The target was phosphoenolpyruvate guanylyltransferase from Nocardiaceae.

Target sequence: MSAVNHPGSARRGPWVAVIPQRDITSAKSRLLLRPEARQAVVRAMFRDTVSAVQVASQVQAVVVVVDRIQDAAHVRSPGVLPLILPDARGINDALREGGRRARELWPDCRLAGLPADLPSLRSEDLDVALNVAGRHARTFVADRRREGTSLLTAAEGIDLDPKFGGPSRRAHLASGAVETLVPDIESLRRDVDDLDDLLDAAMGETGAALRAVLGSLGHPFDSTSERQIFAYHSVMQ

Starting minibinder sequence: SDEEFREDLIEFLELVKEDPPEAQKEYLKSLFKDAKRIVKNEEVYEKIKEILLKFAEELYEKHGVDFEDLIKEIKQ

Predicted complex (target, then binder):
Amino acid sequence: MSAVNHPGSARRGPWVAVIPQRDITSAKSRLLLRPEARQAVVRAMFRDTVSAVQVASQVQAVVVVVDRIQDAAHVRSPGVLPLILPDARGINDALREGGRRARELWPDCRLAGLPADLPSLRSEDLDVALNVAGRHARTFVADRRREGTSLLTAAEGIDLDPKFGGPSRRAHLASGAVETLVPDIESLRRDVDDLDDLLDAAMGETGAALRAVLGSLGHPFDSTSERQIFAYHSVMQ
Amino acid sequence: SDEEFREDLIEFLELVKEDPPEAQKEYLKSLFKDAKRIVKNEEVYEKIKEILLKFAEELYEKHGVDFEDLIKEIKQ
């Protein structure tokens, strides 16, 4: 009885998100953290990204593509399904295979590919981007540096055709995807790739998982501390 | 390795026992598809099938979740 979902819930949407997270033990070396702290931050960002995507009103399900079953445990939730792909040949292969799994389960779905490093993502910003994406065969959203990609979409029956890695904004343009240029989706553009990004995130709003990890790390990630890369190096080295 | 996959699977299934029954069903379906693709050692694969069947039967007994199609597929 209590487990029955009502038909017509406002959360029925056409999109299935695909979120790859690979190489947790070695990922994000540019964060400049000790391995245990770096891995905790990577896991926290993955969890915050998945949590924000999952609750977006237009997203019906999330496929997480990981190397090991245990990596999916960190983000498990109803509507979040694992695809275990230990032999993936990079993020683009993971996105393609995740899209295939999504279409196997939901044949008529639209696909939304996102990286796992958007700890500040607000579900409302994703919904705005997905609403615009609904008008096109393929779209993408650039990161705040206008070099990478934080969202790539594909309509029903169309493959993502992902070109992540390197200067992916230019690659997605060249592939024919339409760039989404609407204002006020800034949380969707705030990927975290290096220490400066992480310190910037620590000063702002993030999801609960990253905030908890940053709190356990203390200075310089304390919200009352000024960001100082040199102070961090002294403490963490 | 195939043994690491089996061990990770056991650990994951212990973690999800308190999740909603329909989520547990979705996990089993997805992980069986993954096991079929990933696991090459026949002996390890047979042990994984036994693990999934036991989990599915317990879920049916406890919550009435119907796994008939999955059970038939695993027993092939």

Nothing here was measured experimentally; all structures and effects on binding are computational predictions.

## Trial 1: E11F and F12L

Together, E11F and F12L in the binder's first helix reduced predicted binding. E11 had only grazed target Q70, and F11 found no lasting partner. F12 had rested against target I69 and A73, whereas leucine kept I69 but exchanged A73 for R76. The aromatic ring may have covered this nonpolar patch better, though the paired edits left that uncertain.

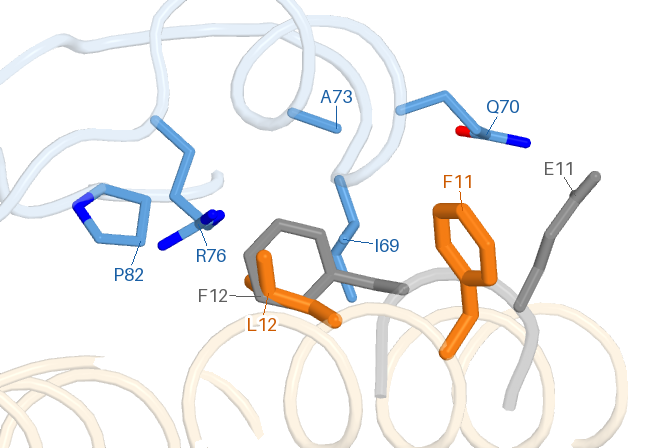
E11F and F12L near target I69, Q70, A73 and R76, with old side chains in gray, new ones in orange and target residues in blue. Dashes in these pictures mark polar contacts in a single prediction; only those that persist from model to model count as bonds in the text.

## Trial 2: D8K and F12G

The variant carrying D8K and F12G greatly underperformed the parent sequence in silico. Lysine lost the salt bridge to target R68 and the hydrogen bond to Q70, placing a positive charge near an arginine. Glycine removed the ring lying on target I69 and A73, and may also have loosened the first helix.

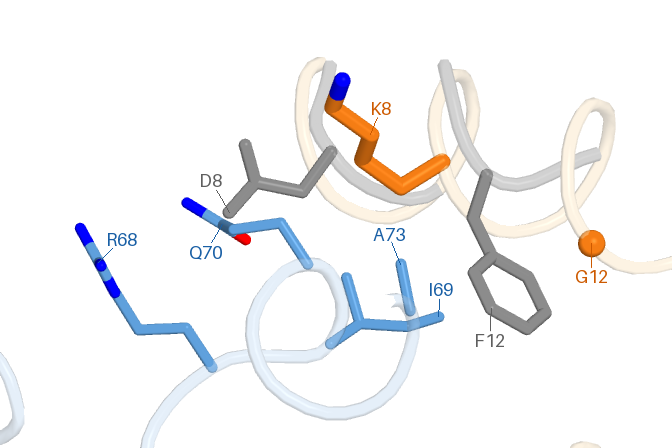
D8K and F12G beside target R68, I69, Q70 and A73.

## Trial 3: L9T and D34T

Predicted binding was sharply reduced by L9T and D34T. L9 had touched target I69, while D34, in the second helix, had hydrogen-bonded to the backbone of target I84 and formed a salt bridge with R101. The variant could not be placed reliably, so its contacts were unknown, but threonine lacks the charge for that bridge.

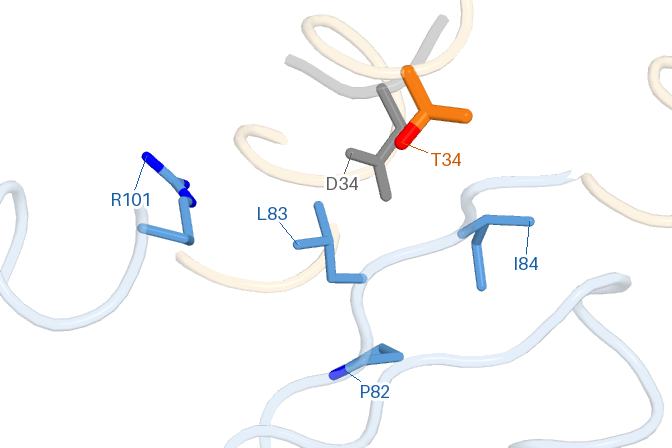
D34T with target P82, L83, I84 and R101.

## Trial 4: L9I and R37E

With L9I and R37E, predicted binding was again much reduced, and no dependable binding mode emerged. Binder R37 had sat near the like charge of target R101, but it had also donated a hydrogen bond to the target's I84 backbone, which a glutamate side chain cannot do. That loss, or a poorer fit of isoleucine against target I69, may have outweighed any relief of repulsion.

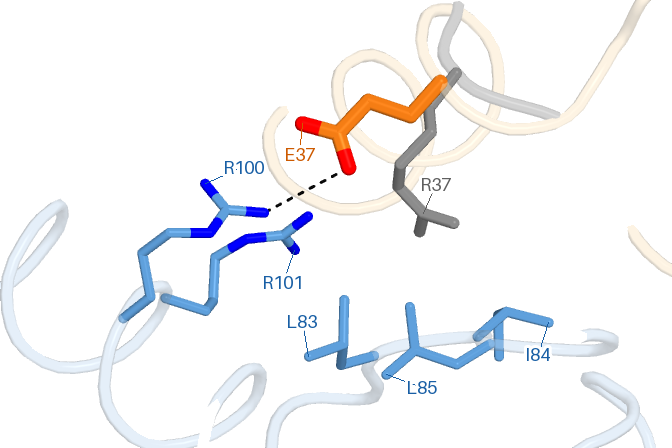
R37E near target I84, L85, R100 and R101.

## Trial 5: D34E and I38D

Combining D34E with I38D strongly reduced predicted binding and left the binder's placement uncertain. Glutamate preserved the charge at position 34, but its extra length may have spoiled the geometry with target I84 and R101. I38D put a carboxylate where the second helix had made nonpolar contact with target I84 and P86.

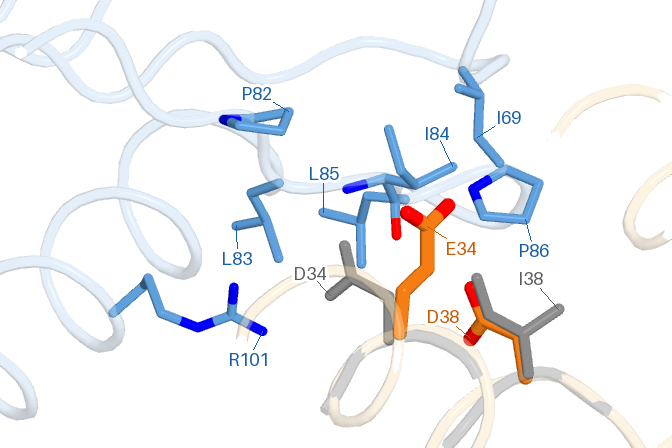
D34E and I38D superimposed on the parent's pose, near target I84, P86 and R101.

## Trial 6: F5I and D34A

The F5I and D34A variant underperformed by a wide margin in silico, yielding no trustworthy complex. Alanine removed the carboxylate that had engaged target I84 and R101, and isoleucine replaced a first-helix ring lying against target I69. The repeated losses suggested that binder D34 mattered, although it had never been edited alone.

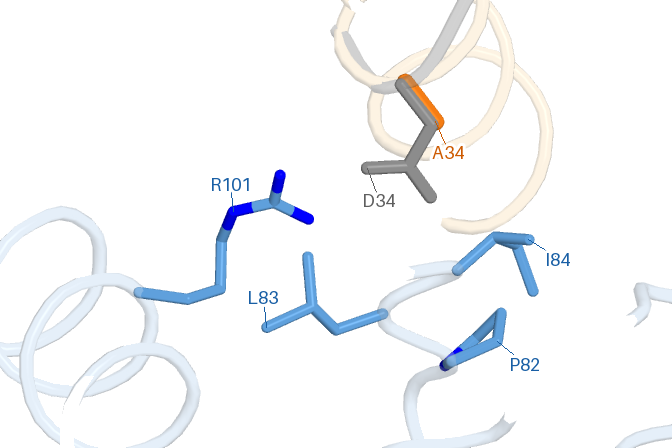
D34A laid onto the parent's pose, with target P82, L83, I84 and R101.

## Trial 7: D8M and F12L

D8M paired with F12L greatly reduced predicted binding. Methionine still lay against target I69 and Q70 but could not form the salt bridge to R68, and leucine again gave up target A73 for R76. Binder L9, D19 and P20 also lost packing, suggesting a loosening along the first helix and the loop after it.

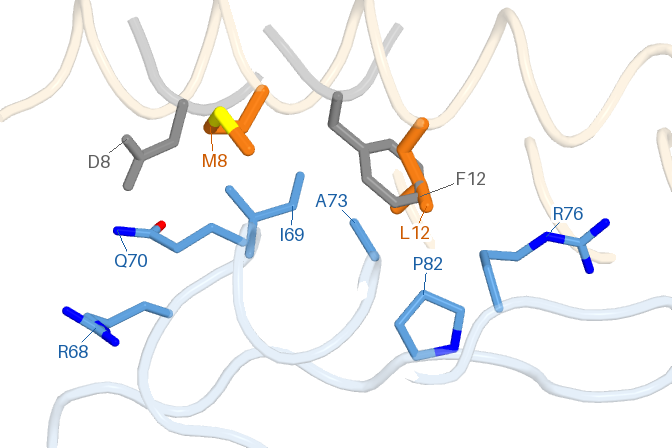
D8M and F12L alongside target R68, I69, Q70, A73 and R76.

## Trial 8: D19W and I38F

After D19W and I38F, predicted binding was heavily reduced. Tryptophan removed the loop charge that had paired with target R76, and phenylalanine may have been too bulky beside target I84 and P86. With no reliable placement of the variant, neither explanation could be checked.

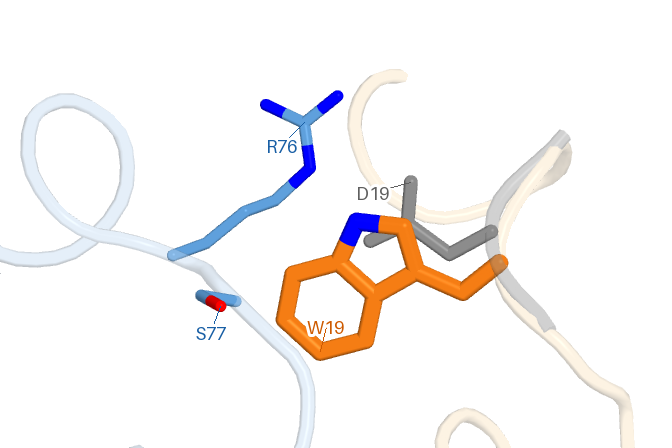
D19W overlaid on the parent's pose, beside target R76 and S77.

## Trial 9: E11D and L15V

Shortening two first-helix side chains through E11D and L15V reduced predicted binding. Position 11 lost its glancing contact with target Q70. L15 had only brushed target A73 and R76, whereas valine settled against R76. These small shifts did not explain the loss.

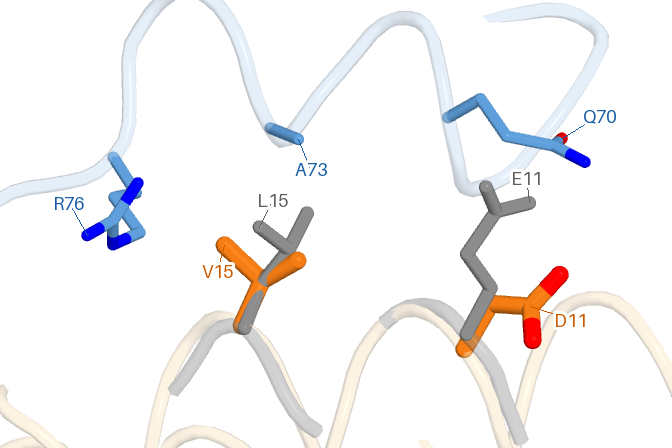
E11D and L15V with target Q70, A73 and R76.

## Trial 10: D8E and K33M

D8E and K33M improved predicted binding, and both entered the parent sequence. The longer glutamate kept the salt bridge to target R68, added packing against it and hydrogen-bonded to the target's I69 backbone. In the second helix, methionine stayed against target R101 and also reached E104, plausibly preserving lysine's nonpolar contact without its repulsion. Binder F5, A23 and K29 gained contacts with target I84, P78 and L105, respectively. Either edit could have driven the gain.

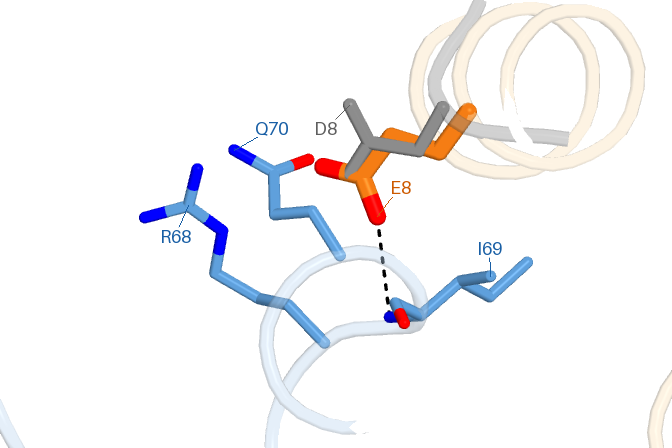
D8E against target R68, I69 and Q70.

## Trial 11: E8T and L31N

With E8T and L31N, the design greatly underperformed the new parent sequence in silico. Threonine still touched target I69 and Q70 but lost the R68 salt bridge and the I69 hydrogen bond. L31 had leaned on target I69 and P82, while the polar asparagine merely skimmed I69. Both charge pairing and hydrophobic cover appeared to suffer.

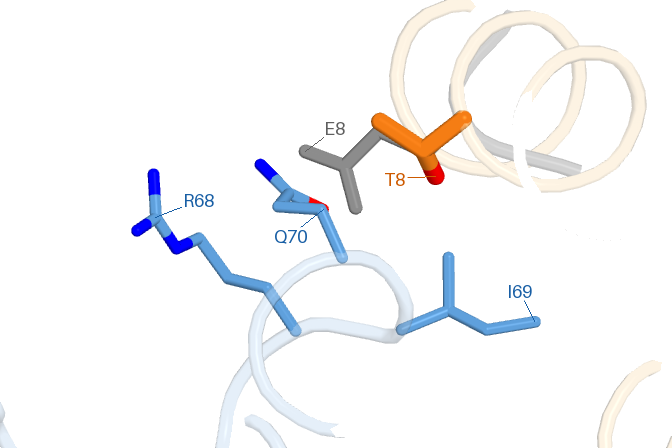
E8T beside target R68, I69 and Q70.

## Trial 12: V16I and E26M

The V16I and E26M variant outperformed the parent sequence in silico and replaced it. Position 16 made only faint contact with target R76, before and after. In the second helix, E26 had lain against target L81, and methionine extended that contact to L105 and W106. A flexible nonpolar chain probably suited this hydrophobic patch better than a carboxylate, though V16I may have contributed.

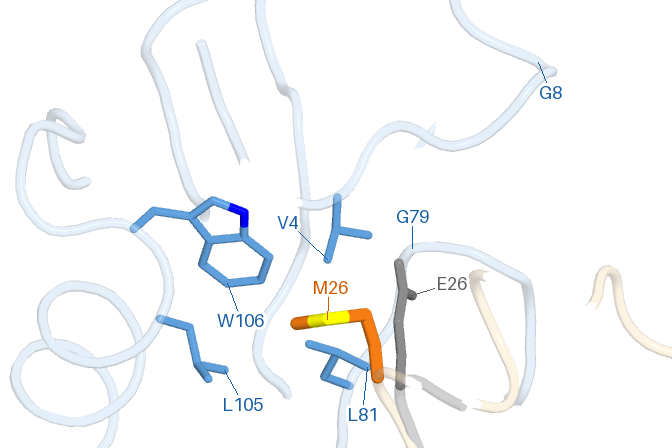
E26M near target L81, L105 and W106.

## Trial 13: E18V and S30V

E18V and S30V improved predicted binding further and were carried forward. S30 had hydrogen-bonded to target R101 and the P82 backbone; valine gave up those bonds and nestled among target L81, P82 and L105. V18 only just reached target R76, where E18 had had no stable partner. Nonpolar burial at position 30 may have been worth more than the hydrogen bonds, but the edits were not separated.

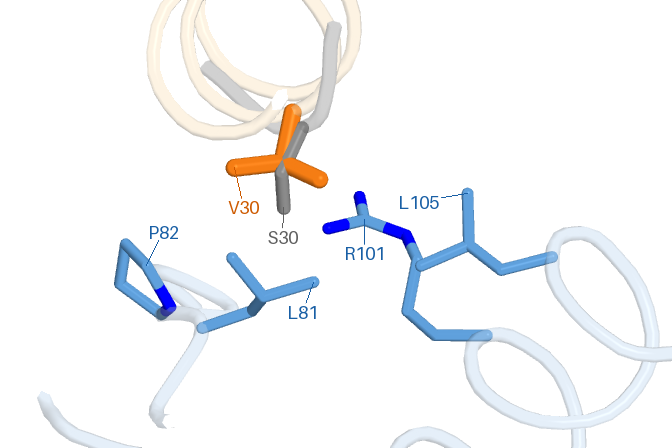
S30V among target L81, P82, R101 and L105.

## Trial 14: F12Q and D19E

Introducing F12Q and D19E sharply reduced predicted binding. The F12 ring had by now spanned target I69, A73 and R76, of which glutamine retained only I69. Binder E8 also lost its hold on target R68 and the I69 backbone. Since E19 kept the salt bridge to target R76 and added contact with P78, the missing ring seemed the likelier cause.

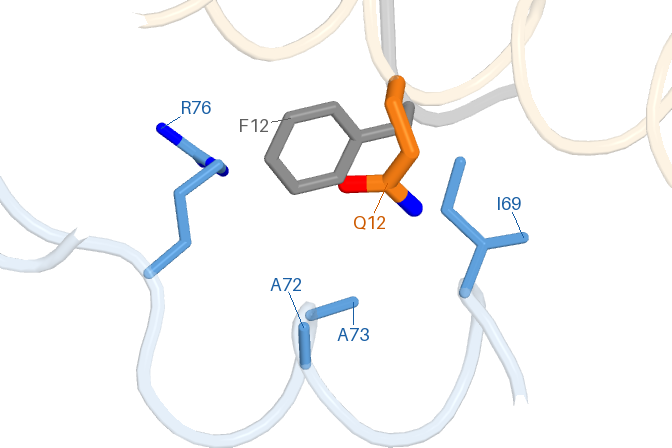
F12Q with target I69, A72, A73 and R76.

## Trial 15: Y27Q and I38Q

Y27Q and I38Q left predicted binding essentially unchanged and were not kept. Y27 had touched target L81 and hydrogen-bonded to the S77 backbone; glutamine bonded to the target's V80 backbone instead. Q38 remained against target I84 and P86 and gained a hydrogen bond to the I84 backbone, while binder R37 lost its own. These exchanges may have roughly cancelled.

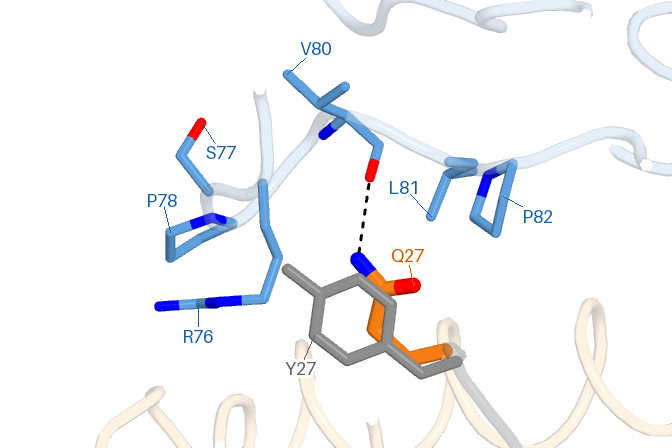
Y27Q near target S77, V80 and L81.

## Trial 16: P20S and D34H

Predicted binding was greatly reduced by P20S and D34H, and the complex could not be modelled with confidence. Serine replaced a rigid loop proline that had rested on target P78. Histidine, larger and lacking a negative charge, was unlikely to reproduce aspartate's grip on target I84 and R101.

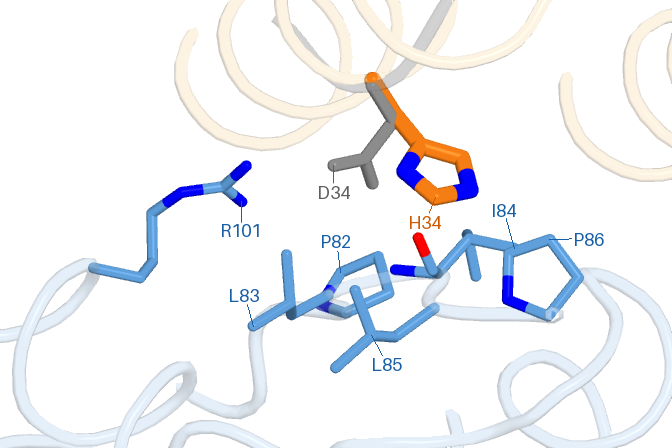
D34H placed on the parent's pose, near target L83, I84 and R101.

## The final design

The best design came from trial 13 and carried D8E, V16I, E18V, E26M, S30V and K33M. It far outperformed the starting sequence in silico, with a confidently predicted interface.

Final sequence: SDEEFREELIEFLELIKVDPPEAQKMYLKVLFMDAKRIVKNEEVYEKIKEILLKFAEELYEKHGVDFEDLIKEIKQ

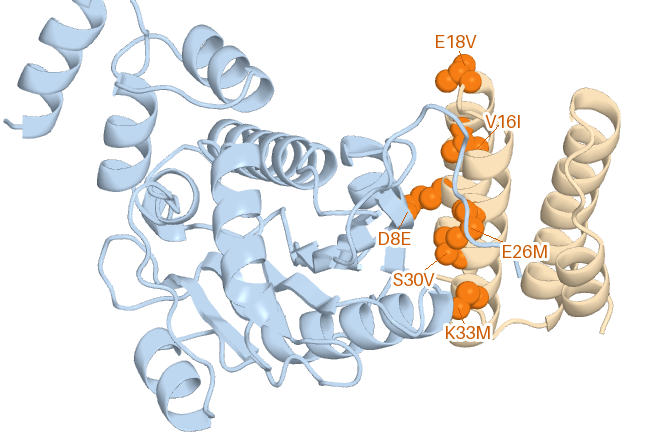
The whole final complex, with the target in pale blue, the binder in pale orange and side chains that differ from the start as orange spheres.

## What this target wants from a binder

The predictions favored nonpolar packing framed by acidic residues facing the target's arginines. On the first helix, that meant glutamate at position 8 for target R68, and phenylalanine at 12 across target I69, A73 and R76, with binder F5 also covering I69. In the loop, binder D19 paired with target R76, and P20 rested on target P78.

On the second helix, the predictions favored hydrophobic residues at 26 and 30 against target L81 and L105, and methionine at 33 beside target R101. Binder D34 linked the target's I84 backbone to R101, with binder R37 bonding to the same backbone. Position 38 covered target I84 and P86 as either isoleucine or glutamine.

Every variant that removed the acid at 8, the ring at 12 or the aspartate at 34 had reduced predicted binding, even with glutamate at 34. Asparagine at 31, acids at 37 or 38, and aromatics at 19 or 38 also accompanied large predicted losses and look best avoided. Because edits always came in pairs, these single-position preferences remain inferences.